# Design review: a nanobody against ribosomal RNA methyltransferase E

The starting design is a nanobody modelled against ribosomal RNA large subunit methyltransferase E from the TACK group. Every structure and every shift in binding described here is computed, not measured.

Target sequence: MPAKRQVLGDFYYREAKKRGFRSRSALKLLELARRFQIFREGDCVLDLGAAPGGWLQVARDFVGPAGRVIGVDLSEIEPLPFDNVYLVKGDVFDPSVNRKIMEIAGGPVDVVLSDLAPKFSGIHDLDHARQVELARAALKLAGTMIRPGGRMVLKLIMGSEFDKFLGEVRRMFQSVRLYKPKASRESSSEIYLVCKGLRCLSNQKP

Starting nanobody: EVQLVESGGGVVQPGGSLRLSCVASRILSIDSIMAWYRQTPGNQRDWLATIIYRGSADYADSVKGRFTVSRDNAKNTVYLQMNSLRPEDTALYYCRDEQDGYWGQGTLVTVSS

The two are predicted to dock like this:
Amino acid sequence: MPAKRQVLGDFYYREAKKRGFRSRSALKLLELARRFQIFREGDCVLDLGAAPGGWLQVARDFVGPAGRVIGVDLSEIEPLPFDNVYLVKGDVFDPSVNRKIMEIAGGPVDVVLSDLAPKFSGIHDLDHARQVELARAALKLAGTMIRPGGRMVLKLIMGSEFDKFLGEVRRMFQSVRLYKPKASRESSSEIYLVCKGLRCLSNQKP
Amino acid sequence: EVQLVESGGGVVQPGGSLRLSCVASRILSIDSIMAWYRQTPGNQRDWLATIIYRGSADYADSVKGRFTVSRDNAKNTVYLQMNSLRPEDTALYYCRDEQDGYWGQGTLVTVSS
């Protein structure tokens, strides 16, 4: 079991490197994007916690040169060789950082991606509680940034607060699907929510 | 729509074992994510374990090492093997289809001498 798990982990790491991706997590998003049709050409995409940039690479491939990809992270991200990928260093939950993001976007975004995670302790229930707190913050923020009808990808861990949180997400989006990428480590408890169709919360008429 | 039917609950002494079953009314998809929860009176339903179609599973800390979730995809059935049962395991046990939010009716487990 450990040997099989280690071999699978090495495979996805090598596959990401072969394709020129900065991280194995890029393969997770690639899988989600192909399976769920998350991106359209020309989309404006915001990646929360984007370092080192693997998800930016995937998003850029799908949206093309007519789109716009914005990465935000506390850490410095090495620039990508595309003029429509924008990098913002800062705390995405800081209002001044959010203002800068919206200026770059030129309006609401089409897709928000969040692979945000706390530092995991290895204690499942604690890690779940921390992950839900972070996911809720990301969801609230994304709800102010995504255009009506837009989409979100959000990392979670299964646990006792999952049902309540999923209900919160389903009140905001018309469709929510759960998926564990094959590229996720088997030891990882992560699950992704693929959310489509952000609802118009206050008024049904434009 | 899927119906989920739990069975296998009953009365057992501390230290004993039970195996719960959850049968789905239709073939579960390759994307199916199934879970077990339990509920004691006056409390919220507590998550216990989750299993994906490929068999990878996660457990709450309170049951890790004592409970094992498994599935037989050919039979549309998910199992919860409960070993080393304790009085605090007494609860109504629910199966859930996490993908679509369907709950079973529950099966009662009582751990009592």

Numbering runs sequentially along each chain and follows no antibody scheme.

In CDR1, Asp31 forms a salt bridge with target Arg35, and Ile33 rests on target Leu178 and Ile191. CDR2 lies along the target's Met158, Lys180 and Ser189, while CDR3 reaches its Phe162, Asp163, Arg170 and Arg177. From the framework, Trp47 covers the target loop around Met158, and Asp61 meets target His124 and Asp125. Each variant is built on the incumbent, the best design so far, and compared with it.

## 1. Positions 33, 50, 56 and 59

This variant has threonine in place of Ile33, isoleucine in place of Thr50, glycine in place of Ser56 and histidine in place of Tyr59. Ile33 sits on target Leu178 and Ile191, and Thr50 on target Met158; the other two only graze the target.

It is a far poorer predicted binder, and the starting design stays. No reliable pose emerges. A smaller, polar residue at 33 may suit its hydrophobic neighbors badly, but the changes cannot be separated.

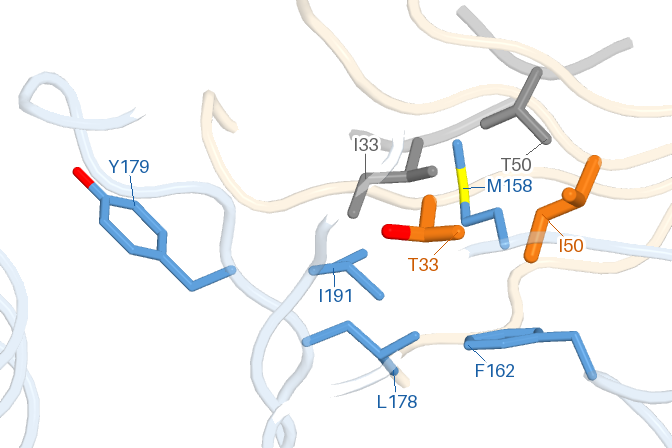
Changes at 33 and 50 near target Met158, Leu178 and Ile191, with old side chains gray, new ones orange and target residues blue. Each close-up shows one of several predicted models, with close polar atoms joined by dashes; the text goes by what most predictions agree on, which may be fewer bonds.

## 2. Positions 52 and 98

Methionine goes in place of Ile52, which leans on target Lys180, and leucine in place of Glu98, which lies against target Met158 and Phe162.

The calculation favors the pair, and the variant becomes the incumbent. Met52 keeps Lys180 and also reaches target Met158 and Ile191, while Leu98 rests on Phe162. Binder Asp31 adds a salt bridge to target Arg177, though Arg54 loses its hydrogen bond to the Lys180 backbone. Flexible methionine probably fills more of the hydrophobic patch, and leucine avoids holding a charge against it.

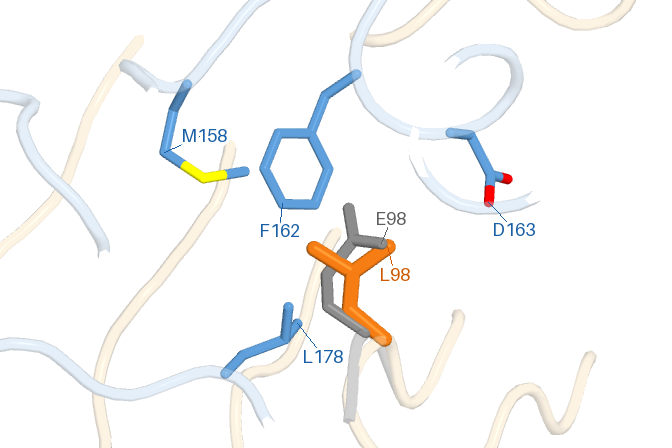
Leucine in place of Glu98, beside target Met158, Phe162 and Asp163.

## 3. Positions 54 and 55

The changes are glycine in place of Arg54, which sits near the like-charged target Lys182, and aspartate in place of Gly55, which has no lasting contact.

They are predicted to weaken binding and are set aside. Neither new residue engages the target, and binder Asp31 loses target Arg177. The local contacts explain little; moving a glycine may alter the shape of CDR2.

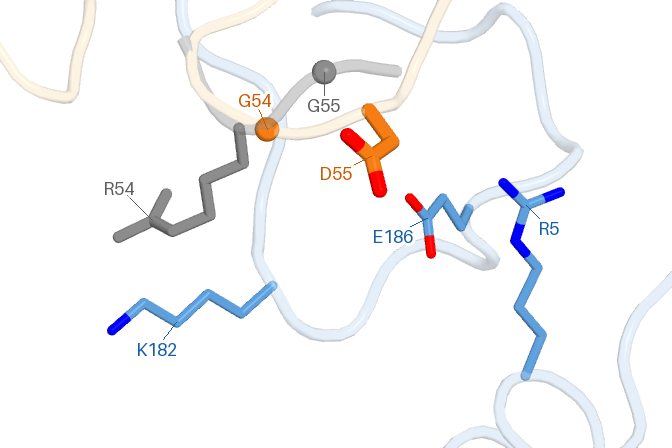
Glycine at 54 and aspartate at 55, with target Lys182 and Glu186.

## 4. Positions 31 and 33

CDR1 takes asparagine in place of Asp31, now salt-bridged to target Arg35 and Arg177, and phenylalanine in place of Ile33, the partner of target Leu178 and Ile191.

The result is a predicted loss, so the incumbent stands. Asn31 hydrogen-bonds to Arg35 but cannot pair charges. Phe33 touches Leu178 and target Tyr179, and both it and binder Met52 miss Ile191. Either the lost charge or the bulkier ring could be responsible.

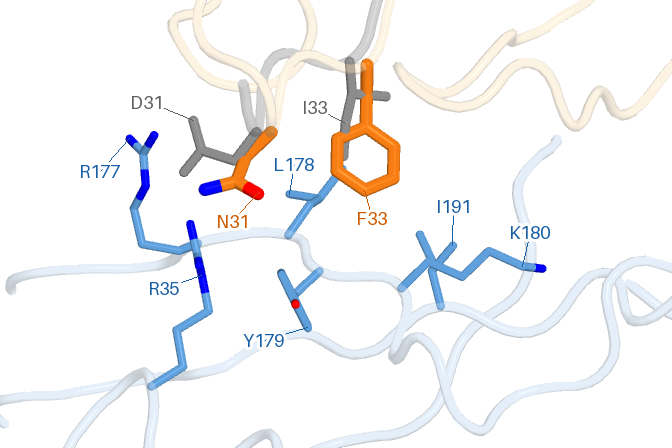
Asparagine at 31 and phenylalanine at 33, among target Arg35, Arg177, Leu178 and Ile191.

## 5. Positions 98 and 99

CDR3 receives glycine in place of Leu98 and proline in place of Gln99. Leu98 touches target Phe162. Gln99 lies on target Arg177 and Leu178, hydrogen-bonding to the Leu178 backbone and, through its own backbone, to target Arg170.

The calculation strongly disfavors this variant, which yields no dependable pose and is dropped. Glycine offers no hydrophobic side chain, and proline lacks glutamine's amide and constrains the loop, so both plausibly hurt.

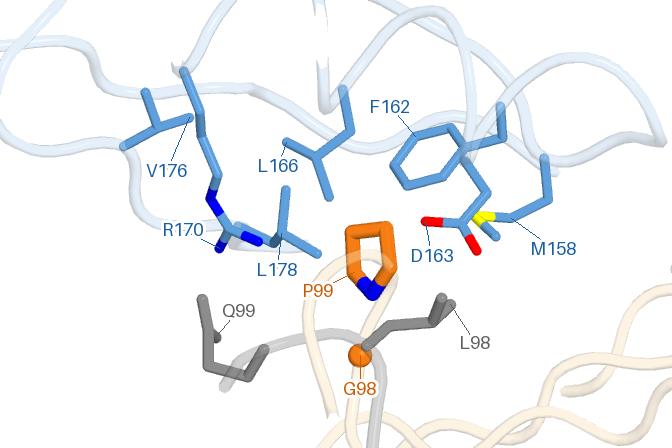
Glycine at 98 and proline at 99, overlaid on the incumbent's pose near target Phe162, Arg170 and Leu178.

## 6. Positions 99 and 100

Here glutamate stands in place of Gln99, the link to target Arg170 and Leu178, and asparagine in place of Asp100, which pairs with target Arg177.

A large predicted loss follows, leaving the incumbent in place. The complex cannot be modelled with confidence. Shapes and net charge hardly change, which suggests that the exact placement of amide and acid matters.

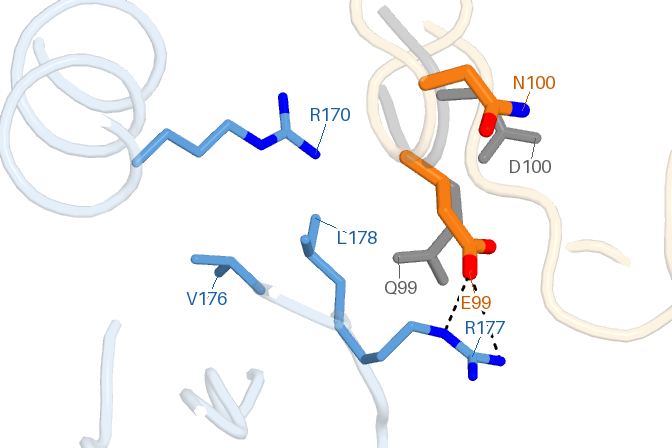
Glutamate at 99 and asparagine at 100, with target Arg170, Arg177 and Leu178.

## 7. Positions 33, 58, 96 and 100

This variant carries leucine in place of Ile33, glycine in place of Asp58, lysine in place of Arg96 and asparagine in place of Asp100. Ile33 touches target Leu178 and Ile191, and Asp58 touches target Met158 and hydrogen-bonds to Ser189. Arg96 and Asp100 form salt bridges with target Asp163 and Arg177, respectively.

It is a much poorer predicted binder and is not kept. Leu33 and Lys96 preserve the old contacts, whereas Gly58 only brushes Ser189 and Asn100 scarcely reaches Arg177. The missing side chain and salt bridge are the likelier causes.

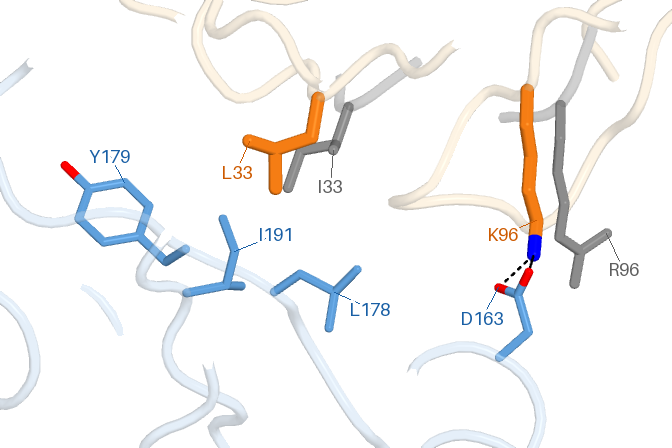
Leucine at 33 and lysine at 96, with target Asp163, Leu178 and Ile191.

## 8. Positions 31, 50, 98 and 100

Asparagine goes in place of Asp31 and of Thr50, aspartate in place of Leu98, and arginine in place of Asp100. The old aspartates pair with target Arg35 and Arg177, Thr50 touches target Met158, and Leu98 touches target Phe162.

The set is predicted to weaken binding greatly and is discarded. No credible pose is found. Charge mismatch is a reasonable guess, since Arg100 would face an arginine and Asp98 an aromatic ring close to target Asp163.

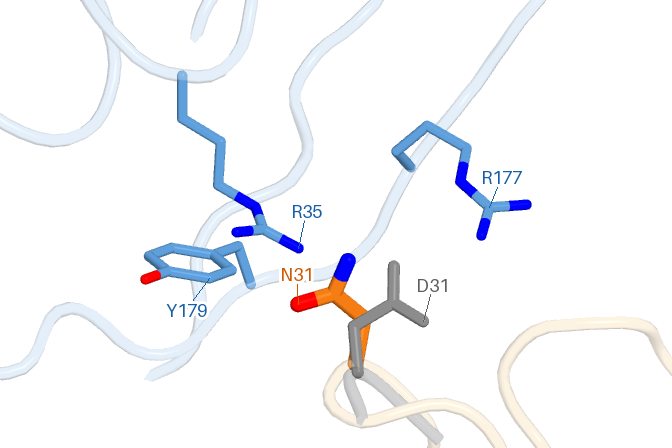
Asparagine in place of Asp31, overlaid on the incumbent's pose near target Arg35, Arg177 and Tyr179.

## 9. Positions 33 and 50

The variant has valine in place of Ile33, which spans target Leu178 and Ile191, and isoleucine in place of Thr50, next to target Met158.

It is disfavored by the calculation, and the incumbent remains. Val33 keeps Leu178 but loses Ile191, probably because it is shorter. Ile50 still touches Met158, while binder Asp58 loses that contact, perhaps through crowding.

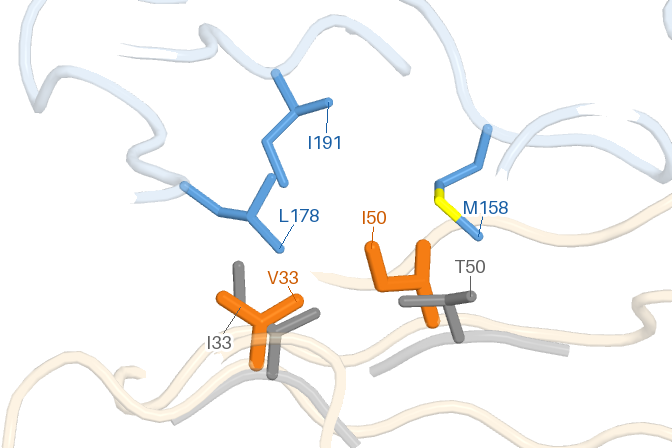
Valine at 33 and isoleucine at 50, with target Met158, Leu178 and Ile191.

## 10. Positions 31 and 56

Leucine comes in place of Asp31, the partner of target Arg35 and Arg177. Tyrosine comes in place of Ser56, which hydrogen-bonds to target Lys180 and the Glu186 backbone.

The predicted loss is large, and neither change is retained. Leu31 lies against target Arg35 and Tyr179, and Tyr56 rests on Lys180 and hydrogen-bonds to Glu186. These contacts apparently cannot replace an acid beside the arginines, though tyrosine's bulk may also cost something.

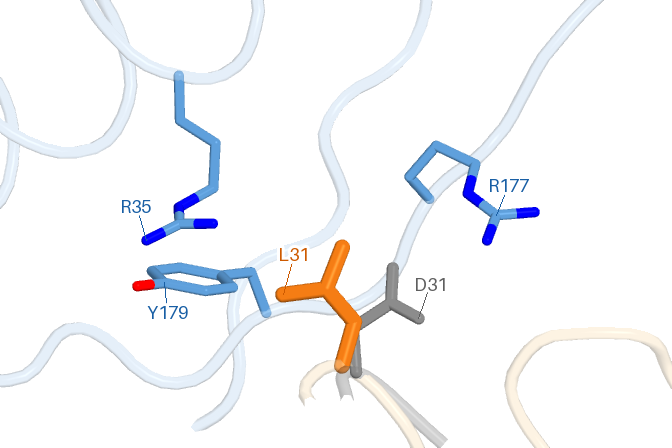
Leucine in place of Asp31, near target Arg35, Arg177 and Tyr179.

## 11. Positions 53, 55, 56 and 58

CDR2 takes glutamate in place of Tyr53, aspartate in place of Gly55, and alanine in place of both Ser56 and Asp58. The first two make no lasting contact. Ser56 hydrogen-bonds to target Lys180 and Glu186, while Asp58 touches target Met158 and hydrogen-bonds to Ser189.

This is a better predicted binder, and it takes over as the incumbent. Glu53 settles against target Tyr179 and Lys180, hydrogen-bonding to the Lys180 backbone. Ala56 rests on Lys180, Ala58 on Met158 and Ser189, and Asp55 stays clear. Binder Arg54 now bonds to the backbone of target Lys180 and Pro181, although Asp31 gives up target Arg177. Smaller side chains may seat the loop more closely, and added acids may suit this lysine-bearing stretch, but no single change can be credited.

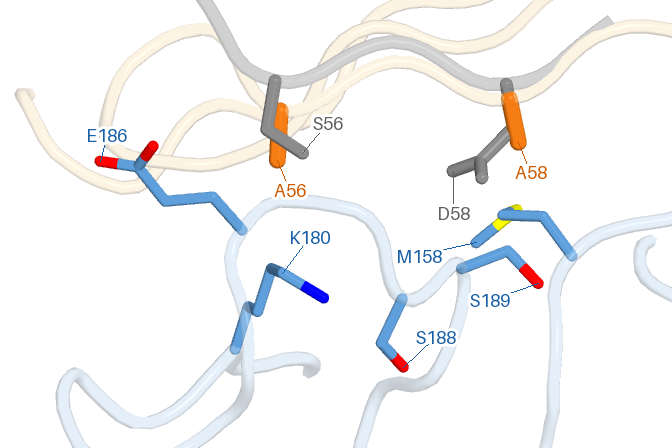
Alanines at 56 and 58, with target Met158, Lys180, Glu186 and Ser189.

## 12. Positions 30, 54, 58 and 59

Leucine goes in place of Ile30, Arg54 and Ala58, and lysine in place of Tyr59. Arg54 holds the target backbone at Lys180 and Pro181, and Ala58 touches target Met158 and Ser189. Ile30 and Tyr59 make little or no contact.

The calculation heavily disfavors the variant, so the incumbent holds. Of the new residues, only Leu58 touches the target, keeping alanine's partners. Binder Met52 loses target Met158, Ser189 and Ile191, suggesting that CDR2 is unseated by the missing arginine, the extra bulk at 58, or both.

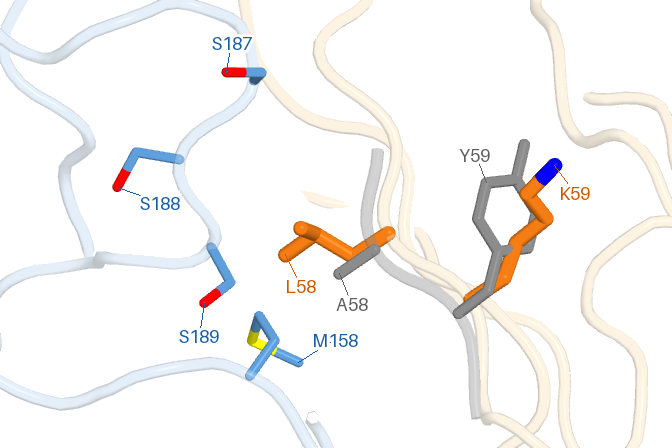
Leucine at 58 and lysine at 59, near target Met158, Ser188 and Ser189.

## 13. Positions 31, 56, 98 and 99

The changes are threonine in place of Asp31, serine in place of Ala56, lysine in place of Leu98 and isoleucine in place of Gln99. On the target, Asp31 pairs with Arg35, Ala56 touches Lys180, Leu98 now covers Met158, Phe162 and Asp163, and Gln99 engages Arg170, Arg177 and Leu178.

Together they are predicted to weaken binding sharply and are not adopted. Ser56 regains its hydrogen bonds, and Lys98 forms a salt bridge with Asp163 while losing Met158. Thr31 disengages, and Ile99 keeps only the backbone bond to Arg170. Those losses seem to outweigh the new polar contacts.

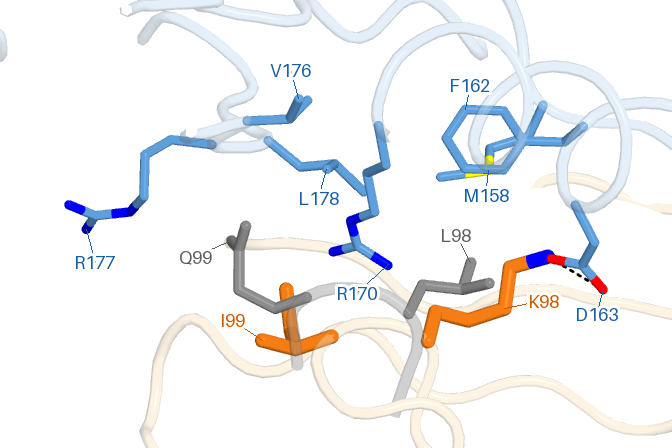
Lysine at 98 and isoleucine at 99, with target Phe162, Asp163, Arg170 and Leu178.

## 14. Positions 54 and 99

Glycine stands in place of Arg54, which bonds to target Lys180 and Pro181, and glutamate in place of Gln99, which meets target Arg170, Arg177 and Leu178.

The variant is a far poorer predicted binder and goes no further. Glu99 gains a salt bridge to Arg170 and keeps Leu178, but leaves Arg177. Gly54 loses touch with the target, and binder Ile33 and Met52 both come off target Ile191. The new charge pair apparently does not compensate for a looser fit.

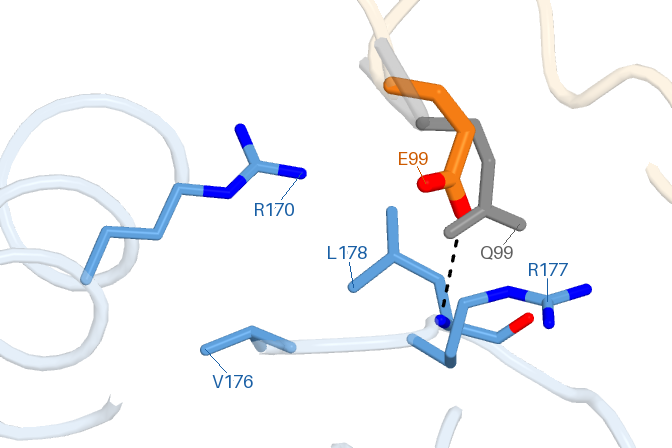
Glutamate in place of Gln99, beside target Arg170, Arg177 and Leu178.

## 15. Positions 98 and 99

Tryptophan goes in place of both Leu98, on target Met158 and Phe162, and Gln99, on target Arg177 and Leu178.

The outcome is a large predicted loss, with no trustworthy pose, and the incumbent is unchanged. Adjacent indole rings are probably too bulky for the space between the target's helix and strand.

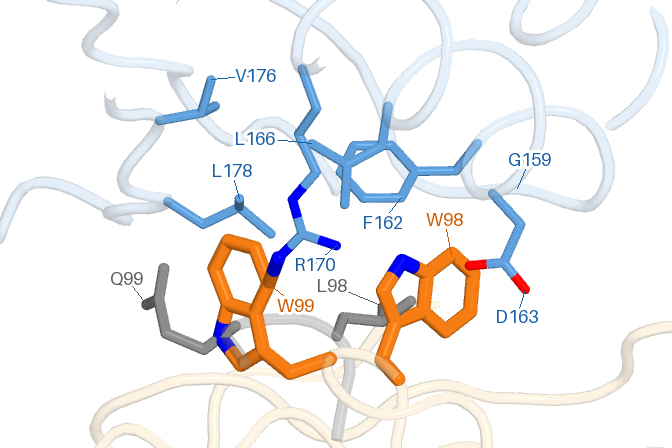
Tryptophans at 98 and 99, among target Phe162, Leu166, Arg170 and Leu178.

## 16. Positions 31, 58, 59 and 99

This variant has glutamine in place of Asp31, isoleucine in place of Ala58, tryptophan in place of Tyr59 and glycine in place of Gln99. On the target, Asp31 pairs with Arg35, Ala58 touches Met158 and Ser189, Tyr59 skims His124, and Gln99 engages Arg170, Arg177 and Leu178.

It is strongly disfavored by the calculation and is set aside. The pose is too uncertain to read, but losing the acid at 31 and the amide at 99 could account for the result.

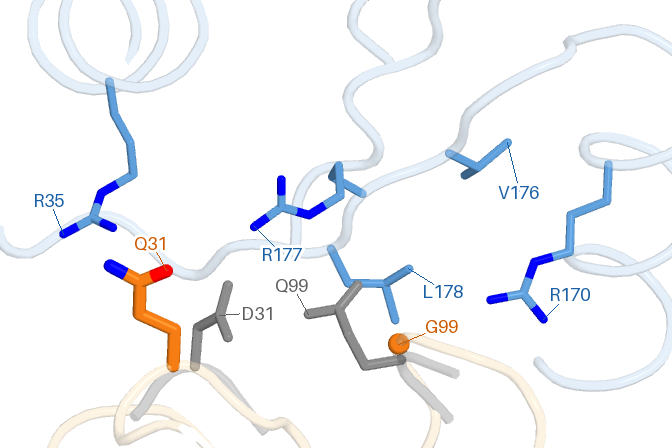
Glutamine at 31 and glycine at 99, near target Arg35, Arg170, Arg177 and Leu178.

The best design overall is variant 11, a far better predicted binder than the start, with a confidently modelled interface. It carries Met52 and Leu98 from variant 2, together with Glu53, Asp55, Ala56 and Ala58.

Final nanobody: EVQLVESGGGVVQPGGSLRLSCVASRILSIDSIMAWYRQTPGNQRDWLATIMERDAAAYADSVKGRFTVSRDNAKNTVYLQMNSLRPEDTALYYCRDLQDGYWGQGTLVTVSS

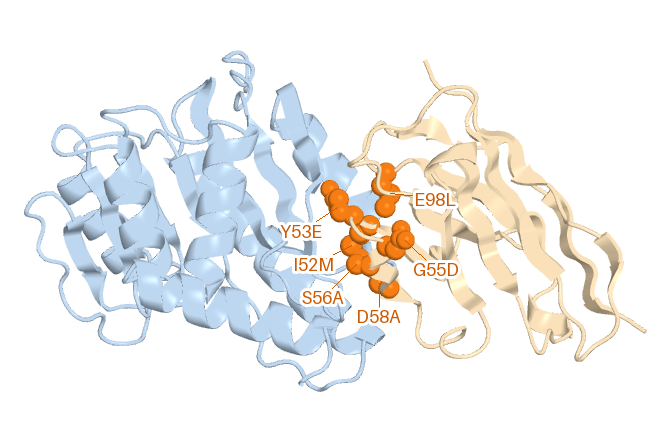
The whole final complex, with the target pale blue, the binder pale orange and the side chains that differ from the start as orange spheres.

The predictions favor a binder that covers the target's hydrophobic patch of Met158, Phe162, Leu178 and Ile191 with medium-sized nonpolar side chains: Ile33, Met52 and Leu98, alongside Trp47 and Thr50. Around that patch, they favor acids at 31 and 100 facing target Arg35 and Arg177, a base at 96 facing target Asp163, and glutamine at 99 against the Leu178 strand. Along the target loop from Lys180 to Ser189, they favor Glu53 and Arg54 for backbone hydrogen bonds, with small alanines at 56 and 58.

The changes to avoid are neutralizing the acids at 31 and 100, replacing Ile33, Arg54 or Gln99, putting charge at 98, and adding bulk at 56, 58 or 98. Because every variant combines changes, these preferences are inferences from combinations, and any one of them would need testing alone.